User: My target is a beta-lactamase from Hydrogenimonas, and my binder is a nanobody.

Target: MEEKQYTLDEAIELYENEKYEESLKALKQHKKNAEAQYYLGMIYYEGFGVEKDIETAKYWFKRASRQGSLDGEYMLLCCEGNTTSCCKA

Starting binder: QVQLVETGGGLVQPGGSLRLSCTASGFFVLFYYMNWVRQAPGKGLEWLSSIRRRTGTKTYADSVKGRFTISRDNAKNTLYLQMNSLQPDDTAVYFCARSPGRGITGEHDYWGQGTQVTVSS

Structure prediction before any mutation:
Amino acid sequence: MEEKQYTLDEAIELYENEKYEESLKALKQHKKNAEAQYYLGMIYYEGFGVEKDIETAKYWFKRASRQGSLDGEYMLLCCEGNTTSCCKA
Amino acid sequence: QVQLVETGGGLVQPGGSLRLSCTASGFFVLFYYMNWVRQAPGKGLEWLSSIRRRTGTKTYADSVKGRFTISRDNAKNTLYLQMNSLQPDDTAVYFCARSPGRGITGEHDYWGQGTQVTVSS
């Protein structure tokens, strides 16, 4: 079956509707976009539709952070585990 | 690790107001959908309101629109529900919940223990 093409908004909507496997496929069509990179990170960080994989999550959050994503920056700090204040100010 | 603690419930007269708080730990409320849900005696769960991650876009069930207001204080990592014009059928246990997207879908939601609100003469 040919891969369906998704807009970024559709990929995010799939995530928000907990259609995680399809969201993952859709987000990979936008892997250079910082917001998509954040959501890719979240999928692996939480294990949404995939096995939880913190190293893969860090990779995606780091890419988002390098593009100025505040979401990516905060989540990268959570993943790096060298602070006890992950998810705290 | 993830914890949500609701406070602010109690006894209030019809027409009265209450403000519920939900203090989160183990994550930042700014980065997740946060929800208020209630369960009246002998009833199922009723979704009331959500606030969208980052943007703060608010949505409400028709049953509470105009009377209830969801908000958050990101510095205190706390979610609020302002409840006005309370009536006896608002009597319920009120829960806050973190969800990955809009509303409550069950599998990946995180819940507090709930706080009792009783509206009675």

What is the site like?

Reply: It is mostly helical, mixing acidic target residues such as E16, E46 and D71 with aromatic and sulfur-containing ones. All structures and binding effects here are computed predictions, not experimental findings. Numbering is sequential along each chain, with no antibody scheme, and each variant is compared with the parent, the best design so far.

User: Does P100W+T105V+E107Y weaken the interaction with the target?

Reply: Yes, it is predicted to weaken it. In the parent's CDR3, P100 rests against target F48 and T105 against target E18, while E107 has no steady partner. The variant cannot be placed reliably, so the cause stays open.

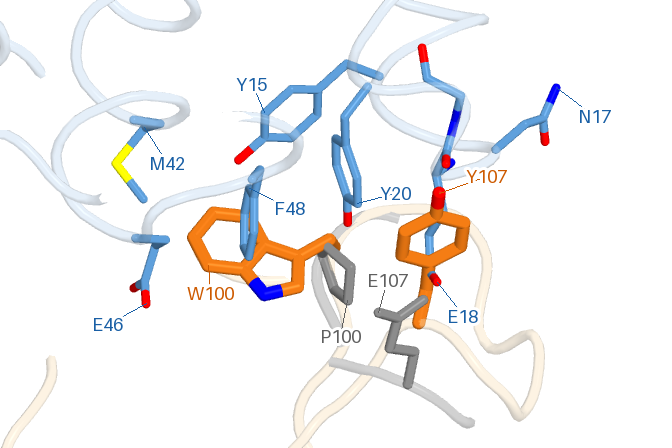
P100W+E107Y overlaid on the parent's pose near target E18 and F48, with old side chains gray, new ones orange and target residues blue. The close-ups each come from a single predicted structure, whose polar contacts are dashed; some don't hold up in repeat predictions, and the text doesn't count them.

User: Is R53H+R54N tolerated without loss of affinity?

Reply: No, predicted affinity is lost. Both CDR2 arginines form salt bridges with target D71, and R53 also contacts target Y38 and Y39. The variant's pose is uncertain, but shorter, largely neutral side chains probably suit that acidic spot less well.

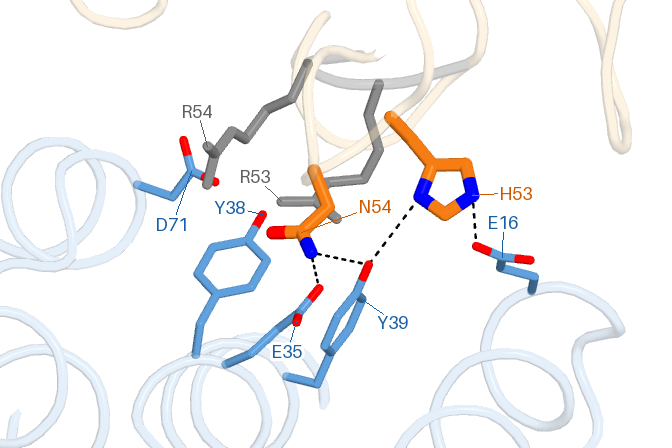
R53H+R54N beside target Y38, Y39 and D71.

User: I'm deciding whether to order F31L+I104L. Does it bind better or worse than the parent?

Reply: Better; predicted binding improves, and it becomes the parent. In CDR1, L31 keeps the contact F31 has with target D71 but trades target Y74 for M75. CDR3 position 104 has no steady contact either way, and binder R54 stops packing against D71. These contacts do not clearly explain the gain.

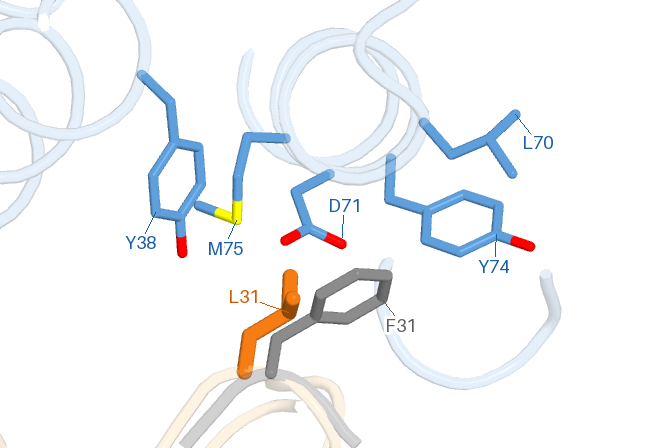
F31L near target D71, Y74 and M75.

User: Does L31F+R53P+R102K weaken the interaction?

Reply: No, the modelled interaction tightens greatly, making this the parent. The restored F31 adds target Y38 and Y74 to D71 and M75. P53 gives up the arginine's contacts with target Y38, Y39 and D71, while neighbouring R54 gains a salt bridge to target E35 and packing against Y38. In CDR3, K102 keeps the salt bridge to target E13 and backbone hydrogen bond to E16, but loses a hydrogen bond to N17. Binder F28 also gains target T83. Proline may settle CDR2 in a way that favors R54, though no substitution can be credited alone.

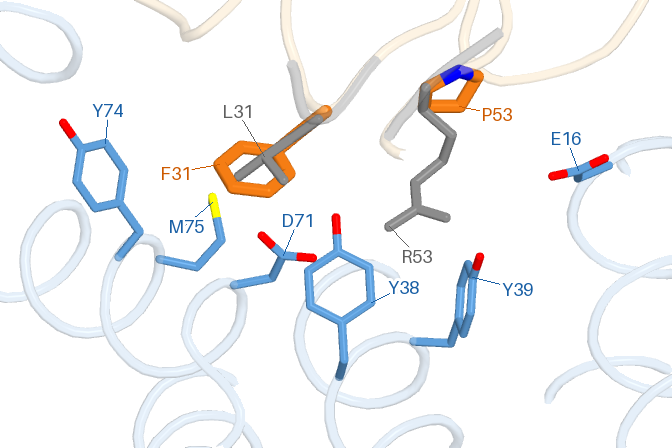
L31F+R53P near target Y38, Y39, D71 and Y74.

User: Is F27W+Y32G tolerated?

Reply: No, predicted affinity falls sharply. In CDR1, F27 only grazes target S85 and C86, whereas Y32 lies against target M42 and E46 and hydrogen-bonds to E46. No dependable pose emerges; removing the tyrosine side chain is a plausible cause.

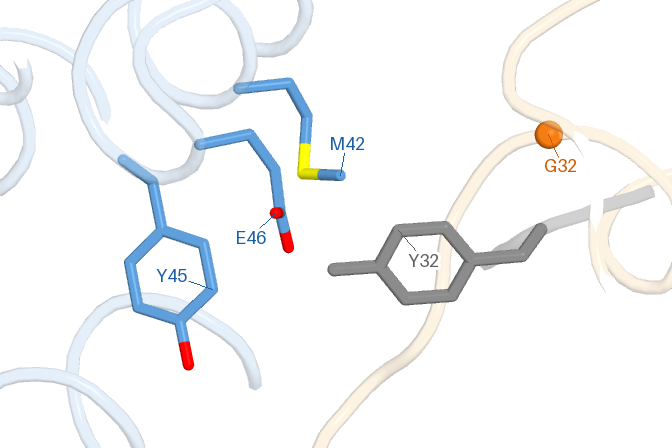
Y32G overlaid on the parent's pose near target M42, Y45 and E46.

User: Would F28H+Y32N bind better or worse?

Reply: Much worse, by prediction. Besides replacing Y32, it changes CDR1's F28, which nestles against target Y74, C78, T83, S85 and C86. The new contacts are unresolved, but smaller, more polar residues probably cover these surfaces poorly.

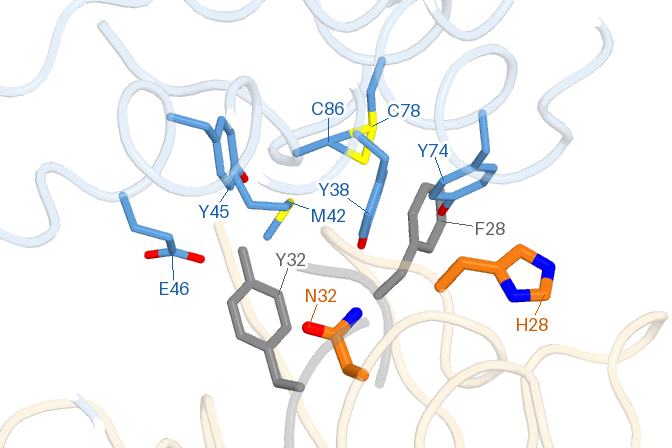
F28H+Y32N near target M42, E46, Y74 and C78.

User: Does F31L+Y32I+R98H weaken the interaction?

Reply: Yes, the predicted weakening is large. It removes two CDR1 rings that pack against the target, plus the CDR3 arginine that pairs with target E46, and yields no trustworthy pose. F31L also appears in an improved variant, so leucine need not be the culprit.

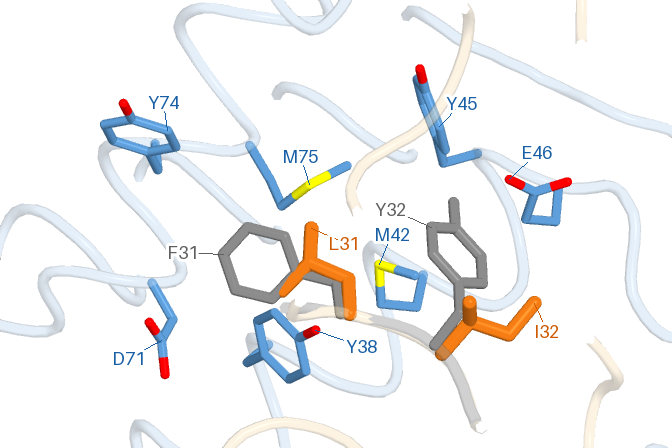
F31L+Y32I overlaid on the parent's pose near target M42, E46 and Y74.

User: Is R54L+E107R tolerated without loss of affinity?

Reply: No, computed affinity drops steeply. R54 bridges target E35 and D71, packs against Y38 and hydrogen-bonds to Y39, while binder E107 merely brushes target E18. The variant's placement is unclear, but leucine can supply neither the charge nor that hydrogen bond.

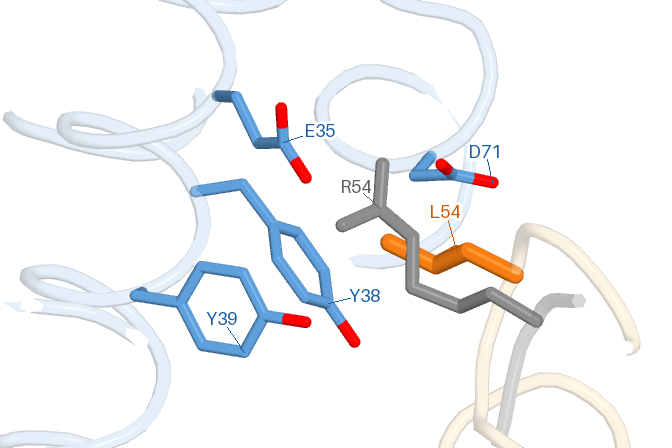
R54L beside target E35, Y38, Y39 and D71.

User: If I order R54G, should I expect better or worse binding?

Reply: Far worse; predicted binding drops, with no reliable pose. This single substitution isolates R54, suggesting that its reach to target E35 and D71 is central. Glycine may also loosen the loop.

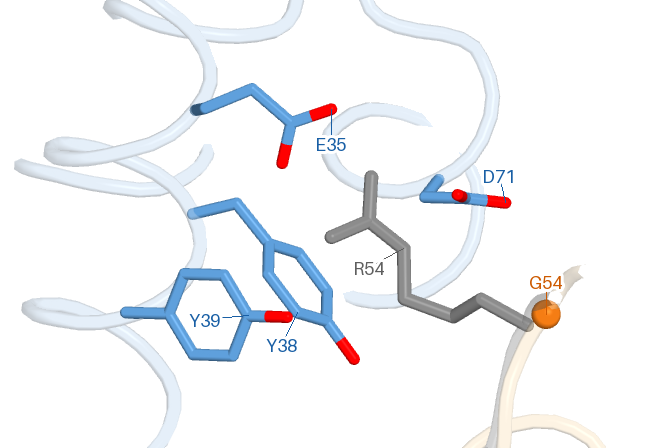
R54G overlaid on the parent's pose near target E35 and D71.

User: Does G103K weaken the interaction?

Reply: No, the predicted interaction tightens, and this becomes the parent. As glycine or lysine, this CDR3 position only skims target E18, but binder K102 gains packing against target E16. Extra positive charge near an acidic surface, or a small loop shift, may be responsible.

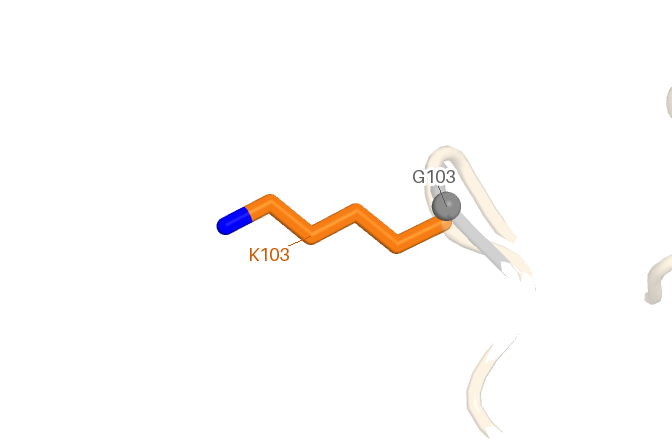
G103K, with no target residue close enough to be drawn.

User: Is H108F tolerated?

Reply: No, much of the predicted affinity is lost. CDR3's H108 sits against target F48, and the variant has no well-defined pose. Phenylalanine could seemingly pack there too, so that contact does not explain the result; histidine's size or polarity may matter.

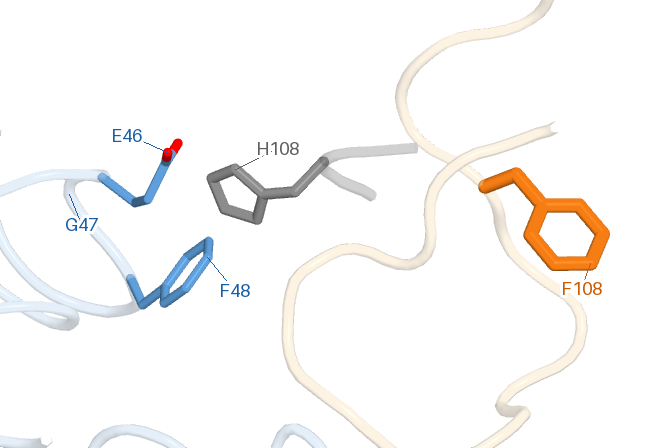
H108F overlaid on the parent's pose near target E46, G47 and F48.

User: Does G26F+F31R+T105Y bind better or worse than the parent?

Reply: Far worse in the predictions. CDR1's G26 lightly touches target S85, C86 and C87, F31 occupies a largely hydrophobic patch, and T105 hydrogen-bonds to target E18. Added bulk or buried charge could interfere, though the variant cannot be positioned with confidence.

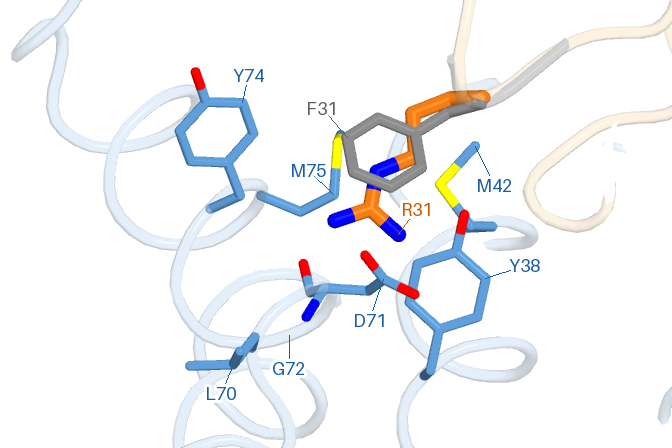
F31R overlaid on the parent's pose near target Y38, D71, Y74 and M75.

User: Does R54N+T105S weaken the interaction?

Reply: Yes, the modelled interaction weakens greatly. S105 preserves the hydrogen bond to target E18, but N54 offers only a hydrogen bond to target D71 in place of arginine's network with E35, Y38, Y39 and D71. That points toward position 54.

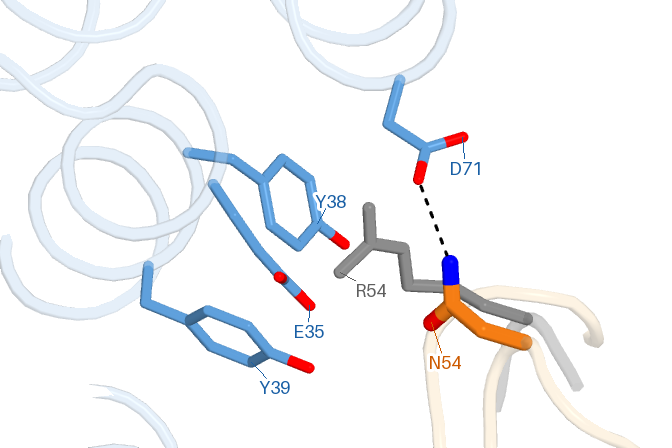
R54N beside target E35, Y38, Y39 and D71.

User: Is F31E+R52E tolerated without loss of affinity?

Reply: No, the expected loss is large. It removes the F31 ring and reverses the charge of CDR2's R52, which forms a salt bridge with target E16. The pose is undetermined, but repulsion from target D71 and E16 is plausible.

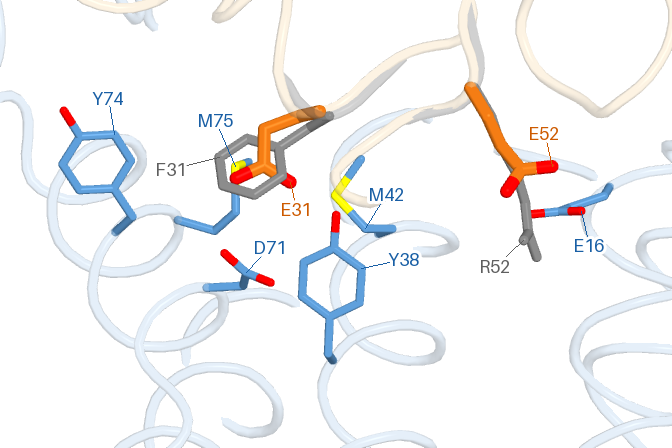
F31E+R52E overlaid on the parent's pose near target E16, D71 and Y74.

User: I'm considering F28T+F31V+R54V. Better or worse?

Reply: Much worse; predicted binding drops. The parent's F28 lies against target C78, T83 and C86, while F31 and R54 share target Y38 and D71. No credible pose results, and short, branched side chains probably cannot span those gaps.

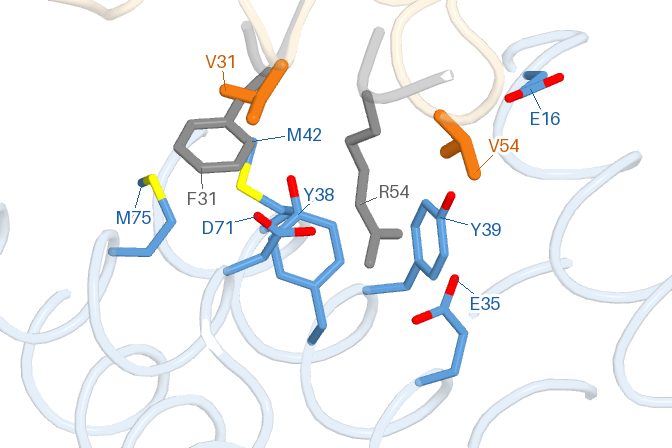
F31V+R54V overlaid on the parent's pose near target E35, Y38 and D71.

User: Does F28Y+R98N+E107Q weaken the interaction?

Reply: Yes, it is predicted to. Y28 retains only target C86, N98 loses the salt bridge to target E46, and binder P100 loses its packing against target E18. Q107 removes a negative charge near E18, but any relief apparently fails to offset those losses.

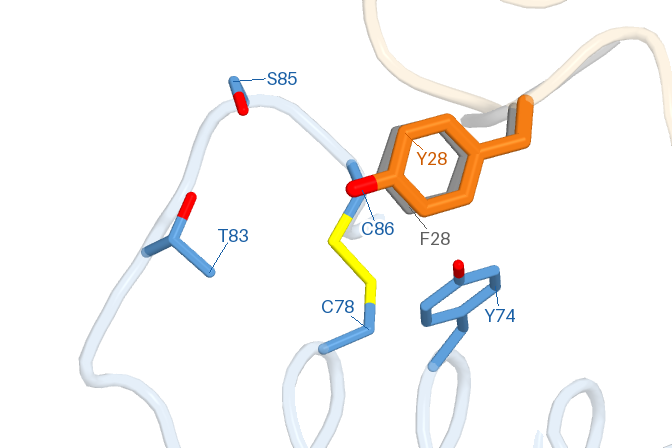
F28Y near target C78, T83 and C86.

User: Which design ranks best overall?

Reply: The one carrying R53P+R102K+G103K+I104L, predicted to bind far better than the start, with a confidently modelled interface.

Its sequence: QVQLVETGGGLVQPGGSLRLSCTASGFFVLFYYMNWVRQAPGKGLEWLSSIRPRTGTKTYADSVKGRFTISRDNAKNTLYLQMNSLQPDDTAVYFCARSPGKKLTGEHDYWGQGTQVTVSS

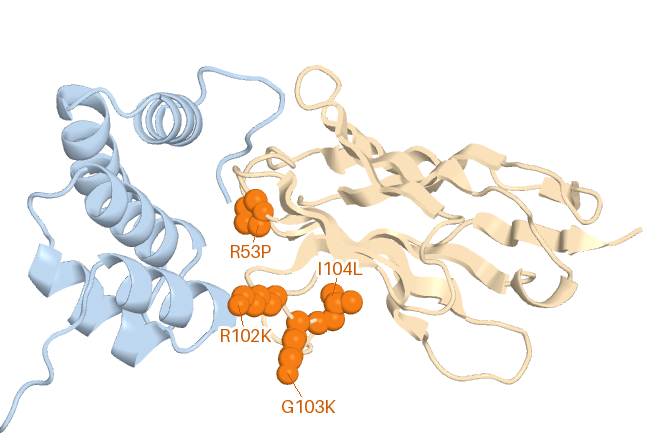
The whole final complex, with the target pale blue, the binder pale orange and side chains that differ from the start as orange spheres.

User: What does this target want from a binder?

Reply: The predictions favor positive side chains facing its acids: binder R54 at target E35 and D71, R52 at E16, R98 at E46 and K102 at E13, with K103 nearby. They also favor rings for packing: binder F28 against target C78 and C86, F31 against Y38, Y74 and M75, Y32 against M42 and E46, and H108 against F48. Single substitutions support R54, K103 and H108; the rest is inferred from contacts and combined changes, and position 31 can accept leucine in some settings. The predictions argue against replacing R54, putting phenylalanine at 108, stripping the CDR1 rings or placing acidic residues opposite the target's own.